# Substitutions in a minibinder against elongation factor P

The starting design is a 69-residue, three-helix minibinder modelled against elongation factor P from Alphaproteobacteria. Helices 1 and 3 lie across the target's strands and adjoining loops, while helix 2 makes no steady contact. All structures and effects on binding described here are computed, not measured, and may be mistaken.

Target sequence: MTHKTALLAACGLALFGAQAAHADDARDRIGTLPQGRYECGLPGDATGRAWVVDPAYNFTISSASRYISAEGKGTYLMTGRDVIFTRGPMKNMRMRRHASGLLQQVNAEGELGRLRCHRVGD

Starting binder: SRKAIEDYYLDELSKYADIIVATDSKEIQLAALEKMKEIKEDFKKLMGDESQEAVDNMELIIRYYEARI

The two are predicted to dock like this:
């Protein structure tokens, strides 16, 4: 009874604020990549194409923790902007998310690599 | 086949991860998490040691969402 009566007036205001704050915090902690197809490639040279796709790295994000590639399905997890592929053909690849549909490979030393991936469709 | 079964269960697990991501309701998120745990246990009973890597991957995913709900 005490927690119910103590919560009636102040809890109403705090509950609205707390719910909004908790909801925003939860969404900020749980990351997913936008669903769709991703093409990966390297920067081109000045005399050719600006971007050279490497189809061996292409993948599709199909759900919160799933991806599909030409060589099979797998799983991924995302913390903040850091993506780790945890199962399947791309297992142990790491990516840094720079924008909604832009990723860049991260090597084992934590350095950004040349490979970039762009979301190109659904 | 083993791979097909592993993928089926991982797809099922992911449907509930989608639910967790799509809602702000703690009640619905916790219910979805419990379904994920059930899926992993059912898979573990079915496949056992033959698919230990897949079981470990499911546990990793479940712990990821559990820590963030």

On helix 1, E6, D7 and D11 form salt bridges with a basic patch comprising target R66, K73 and R87, against which L10 also rests. Binder S14 and D18 hydrogen-bond to target S63 and the A64 backbone, respectively. On helix 3, N57 hydrogen-bonds to target T75 and T86, while binder L60, Y64, Y65 and R68 cover the surface around target I30 and L77. Each candidate is made from and compared with the current lead, initially this design. Residues belong to the binder unless marked as the target's.

## L10A + Y64H

With L10A + Y64H, predicted affinity falls sharply. In the lead, L10 rests against target R66, T75 and R87, and Y64 hydrogen-bonds to the backbone of target G31 and M78. Shortening both side chains may weaken both binding helices, but the candidate cannot be placed reliably, so its contacts are unknown.

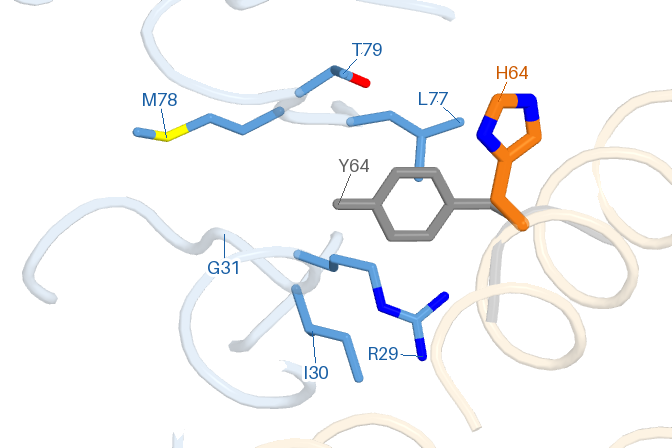
Y64H overlaid on the starting pose near target G31, L77 and M78, with the old side chain gray, the new one orange and target residues blue. Each close-up shows one of several predicted models, with close polar atoms joined by dashes; the text goes by what most predictions agree on, which may be fewer bonds.

## D7N + Y64S

D7N + Y64S is predicted to improve binding and becomes the current lead. N7 replaces the salt bridge to target R66 with a hydrogen bond. S64 still touches target L77 but lacks the tyrosine's backbone hydrogen bonds, which thus appear dispensable. Elsewhere, S14 gains a bond to the backbone of target A64, R68 trades its bond to target T79 for one to the target I30 backbone, and E53 loses its bridge to target K91. The binder may be settling differently, though neither substitution can be credited alone.

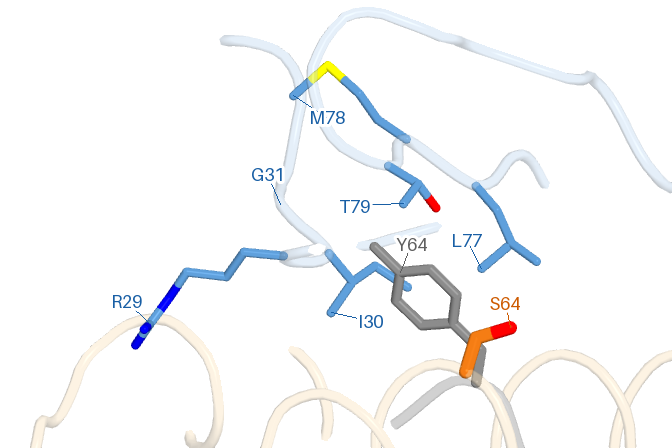
Y64S beside target G31, L77 and M78.

## F43L + E53D + N57D

Predicted affinity decreases greatly with F43L + E53D + N57D. Position 43 remains off the interface. D53 keeps the bridge that E53 now makes to target R87, and D57 adds another while giving up the asparagine's hydrogen bonds to target T75 and T86. L10 also loses contact with target T75. Two short acids sharing one arginine may draw the binder into a poorer fit.

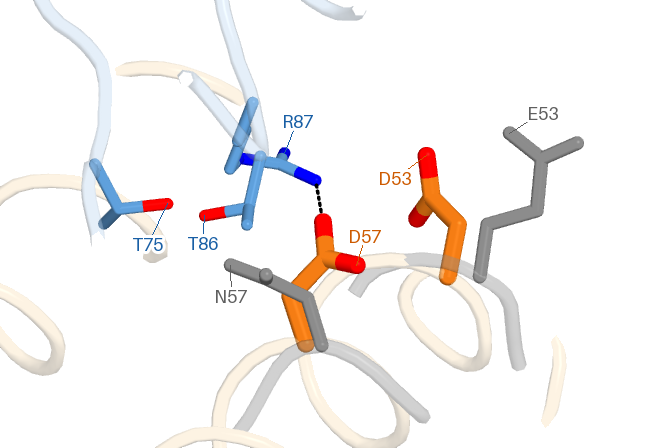
N57D and E53D with target T75, T86 and R87.

## E53Q + R68M

E53Q + R68M is expected to reduce affinity substantially. Glutamine removes the charge paired with target R87, and methionine cannot reproduce the arginine's hydrogen bond to the target I30 backbone. Either loss could matter, but no dependable complex emerges to distinguish them.

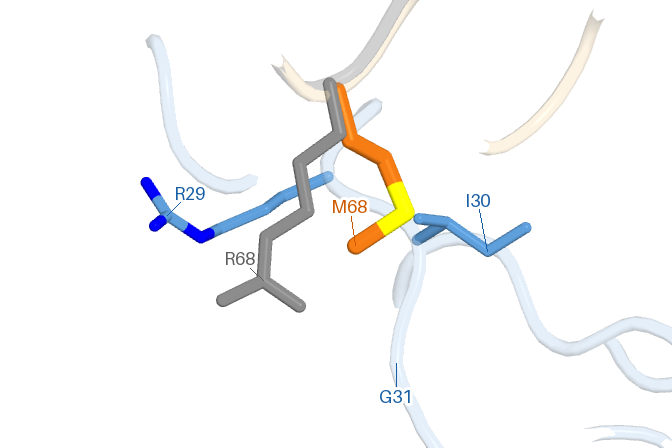
R68M overlaid on the lead's pose near target R29, I30 and G31.

## A17S + E53D

For A17S + E53D, predicted affinity falls steeply, and the binding mode is uncertain. In the lead, A17 only grazes target A64, whereas E53 bridges to target R87. Aspartate retains the charge but is one methylene shorter, so reach may be the difficulty.

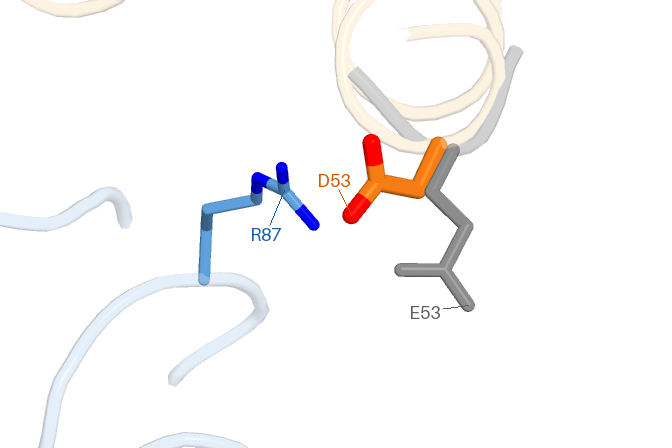
E53D superimposed on the lead's pose beside target R87.

## D42S + E53D

D42S + E53D is predicted to impair binding severely, with no reliable placement on the target. Because D42 lies on helix 2 without a steady target partner, suspicion falls on the shortened acid facing target R87, although an effect on the binder's fold remains possible.

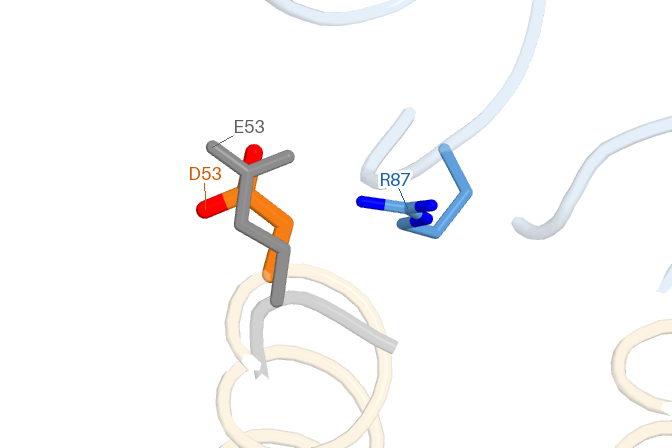
E53D and target R87.

## K45A + E53D

Combining K45A + E53D gives a large decrease in predicted affinity and no trustworthy pose. K45 is another helix 2 residue outside the interface. The same result with different accompanying substitutions strengthens the inference that aspartate is unfavorable at position 53.

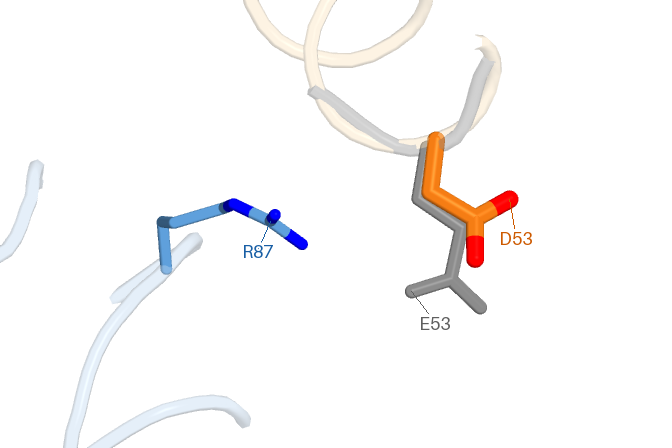
E53D laid onto the lead's pose next to target R87.

## A17S + E34A + N57D

Predicted affinity falls markedly with A17S + E34A + N57D. Of the original residues, only N57 has substantial contacts, including hydrogen bonds to target T75 and T86. Aspartate lacks its amide donor, but the new contacts are unresolved and the loss cannot be assigned to one substitution.

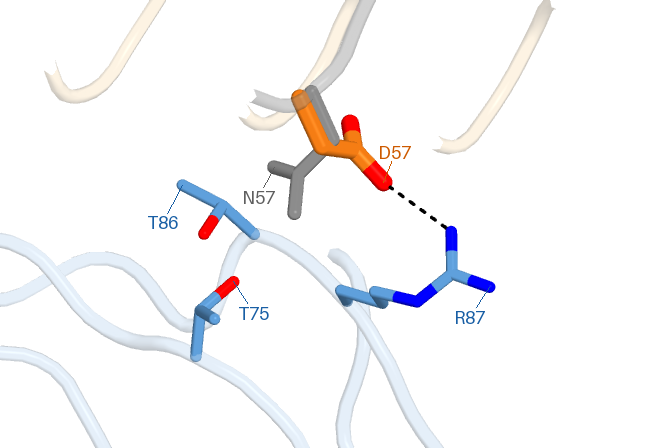
N57D among target T75, T86 and R87.

## L13F + E53D + N57D

L13F + E53D + N57D is expected to reduce affinity greatly. Both aspartates again bridge to target R87, and position 57 loses its bonds to the two target threonines. F13 brushes target S65, and Y65 and R68 gain contacts, but N7, S14 and L60 lose interactions with target K73, A64 and L77, respectively. The paired aspartates may again favor a poorer seating.

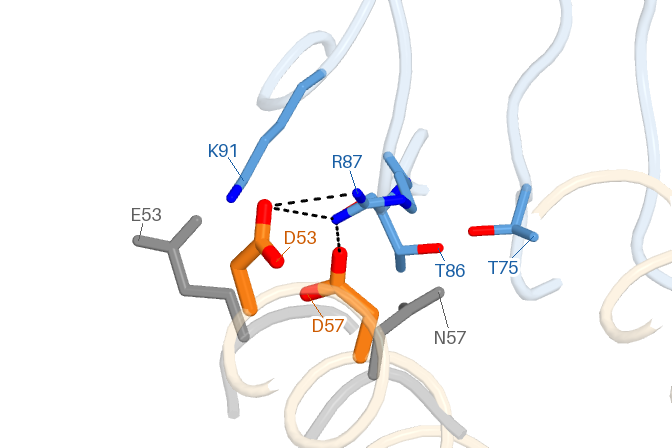
N57D and E53D near target T75, T86, R87 and K91.

## V21I + I61L

With V21I + I61L, predicted affinity decreases sharply. In the lead, V21 sits against target T32, and I61 against target T75 and L77. Both substitutions preserve hydrophobicity, suggesting that shape matters at one or both sites, though no clear pose is available to confirm this.

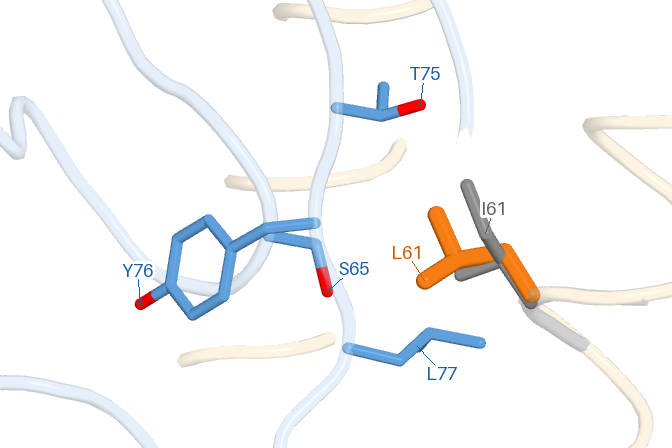
I61L overlaid on the lead's pose near target S65, T75 and L77.

## E6R + D18E + L60D

E6R + D18E + L60D is predicted to impair binding strongly, leaving the complex undefined. Each change has a plausible cost: R6 puts a positive charge where glutamate paired with target R87, E18 lengthens a side chain bonded to the target A64 backbone, and D60 brings a carboxylate to a hydrophobic contact with target L77.

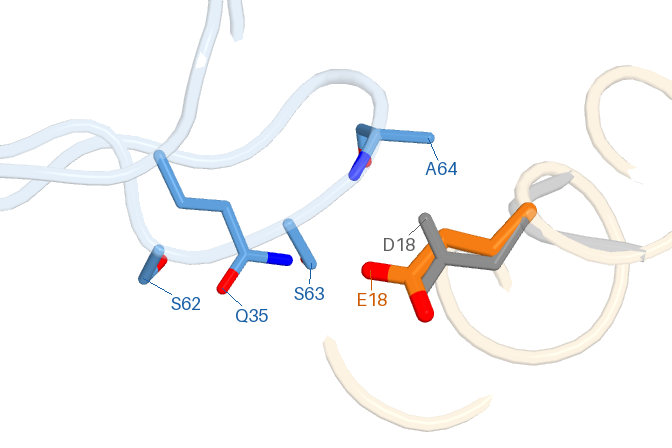
D18E superimposed on the lead's pose beside target S63 and A64.

## S64E + Y65I

Predicted affinity falls far below the lead's with S64E + Y65I, and no convincing pose is found. Glutamate would place charge beside target L77. Isoleucine removes the ring that rests on target I30 and the hydroxyl available to bond with target S65. Either could disrupt this partly nonpolar region.

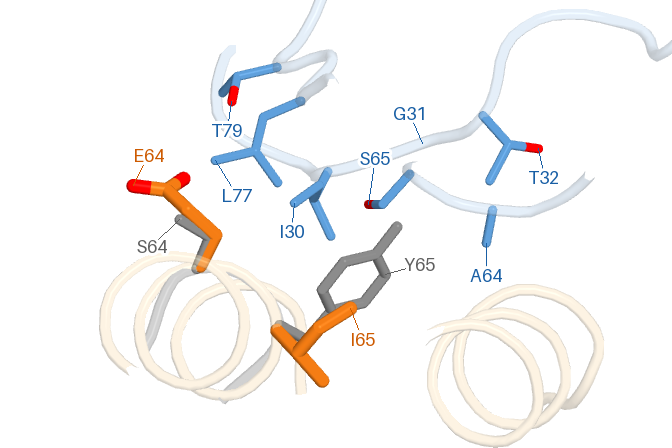
Y65I and S64E overlaid on the lead's pose near target I30, S65 and L77.

## K3E + Y8K + N57D

With K3E + Y8K + N57D, predicted affinity increases, and all three substitutions pass into the current lead. Positions 3 and 8 have no steady target contact before or after. D57 exchanges the hydrogen bonds to target T75 and T86 for a salt bridge to target R87, while E53 loses its own bridge to that arginine. N57D therefore appears to depend on context: it accompanies predicted losses alongside E53D or A17S + E34A, and its share of this gain is not isolated.

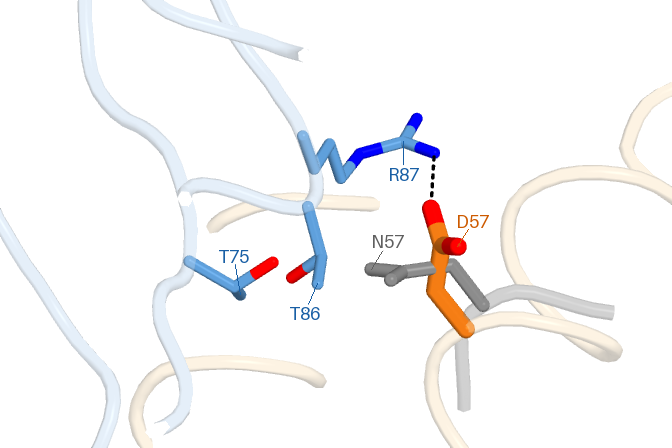
N57D with target T75, T86 and R87.

## D57S + S64V

D57S + S64V is expected to reduce affinity. Serine cannot form the salt bridge and scarcely reaches target R87, while V64 contacts target I30 in place of target L77. The lost charge pair is a plausible cause, although the altered packing may contribute.

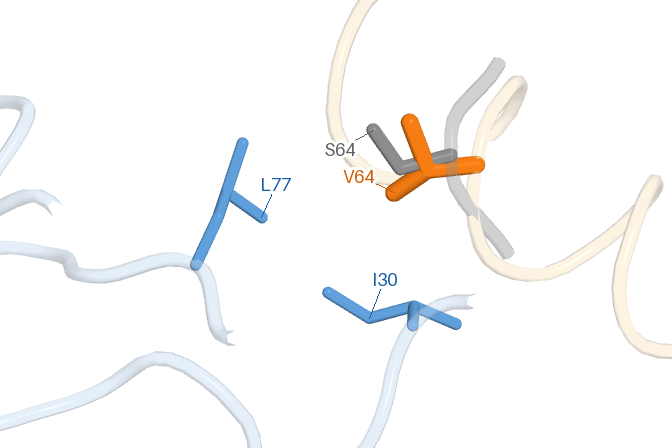
S64V with target I30 and L77.

## L13F + A17S

Predicted affinity rises with L13F + A17S, which becomes the current lead. Where alanine made only glancing contact, S17 rests against target A64 and hydrogen-bonds to target S65. F13 has no steady target partner, so any contribution is probably indirect. I20 gains contact with target I30, and V21 with target G31 and A64. This closer fit to the loops may outweigh the loss of the S14 bond and D18 packing at target A64, and of the L60 contact with target L77. Both substitutions also occur in unfavorable combinations above, showing how accompanying changes can obscure a useful one.

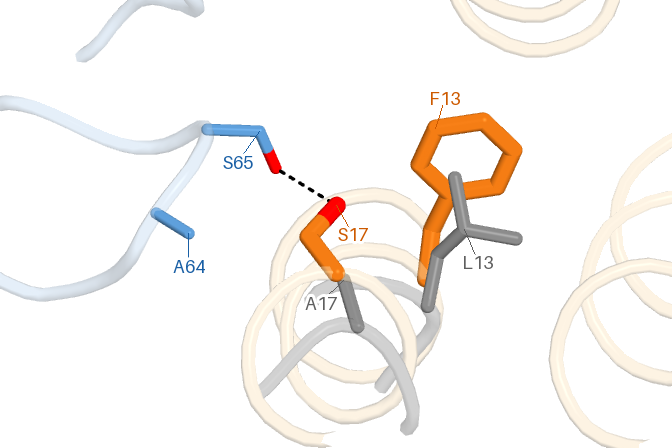
A17S and L13F near target A64 and S65.

## L10Y + L60M + S64D

L10Y + L60M + S64D brings a steep fall in predicted affinity, and its contacts cannot be established. Tyrosine may crowd the space L10 fills against target R66 and T75, methionine alters the side chain touching target T86, and aspartate introduces charge beside target L77.

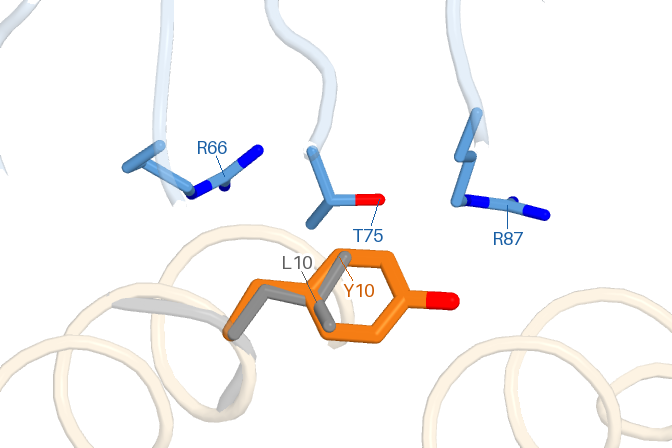
L10Y laid onto the lead's pose among target R66, T75 and R87.

## D11W + D18L

D11W + D18L is predicted to impair binding severely and yields no credible pose. D11 bridges to target R66 and K73, and D18 hydrogen-bonds to the target A64 backbone. The hydrophobic replacements cannot reproduce these carboxylate interactions, which probably explains the loss.

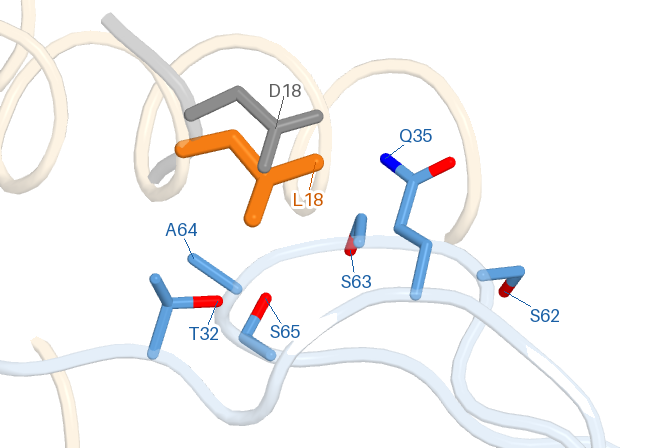
D18L overlaid on the lead's pose near target Q35, S63 and A64.

## S14Y + E53Q

For S14Y + E53Q, predicted affinity decreases substantially, with the binder's position left uncertain. S14 hydrogen-bonds to target S63 and lies against target R66, where a tyrosine may not fit. E53 now hardly touches target R87, making crowding at position 14 the simpler explanation, though E53Q cannot be excluded.

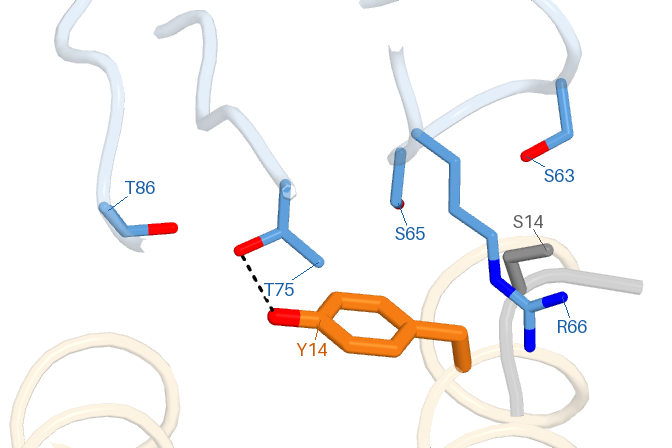
S14Y superimposed on the lead's pose near target S63, S65 and R66.

## D57K + R68D

D57K + R68D is expected to reduce affinity greatly, and no reliable complex results. In the current lead, D57 hydrogen-bonds to target T75 and T86 beside target R87, while R68 bonds to the target D28 backbone and lies against target I30 and T79. The reversals would bring like charges near target R87 and D28 and probably break these bonds.

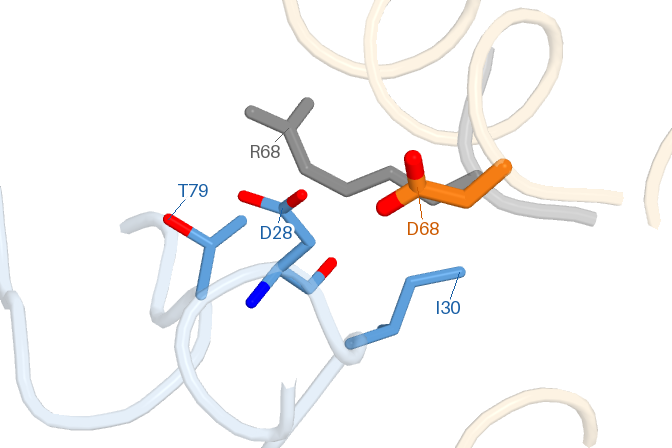
R68D overlaid on the lead's pose beside target D28, I30 and T79.

## K3E + D7N + Y8K + L13F + A17S + N57D + Y64S

The best design overall carries these seven substitutions. Its predicted binding is far better than that of the starting design, and its interface is modelled with confidence.

Final binder: SREAIENKYLDEFSKYSDIIVATDSKEIQLAALEKMKEIKEDFKKLMGDESQEAVDDMELIIRSYEARI

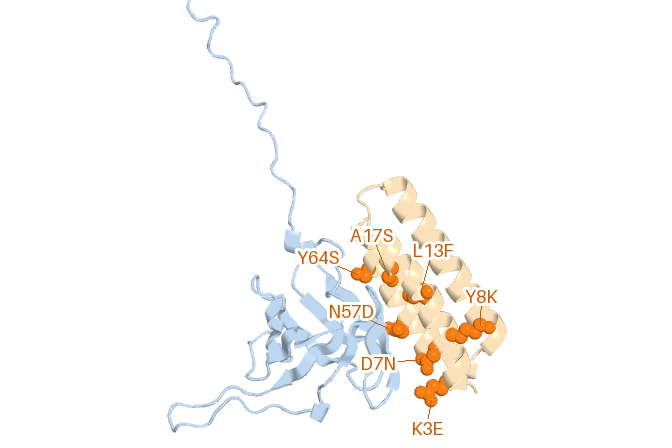
The whole final complex, with the target pale blue, the binder pale orange and side chains that differ from the start as orange spheres.

On helix 1, the predictions favor acids at positions 6 and 11 against target R87, R66 and K73, with asparagine at 7 and leucine at 10. Along target S63 to S65 they favor small hydrogen-bonding side chains, namely S14, S17 and D18, followed by hydrophobic I20 and V21 against the target's I30 loop. On helix 3, they favor aspartate or asparagine at 57 near target T75, T86 and R87, nonpolar L60 and I61, a small neutral serine at 64, and Y65 and R68 over target I30.

The predictions argue against removing the helix 1 acids at 6, 11 and 18, adding bulk at 10 or 14, placing acids near target L77, and reversing the charges at 57 and 68. They also favor retaining E53, although its contacts do not fully explain why. Because every candidate combines substitutions, these preferences are inferences, best supported in the combinations modelled.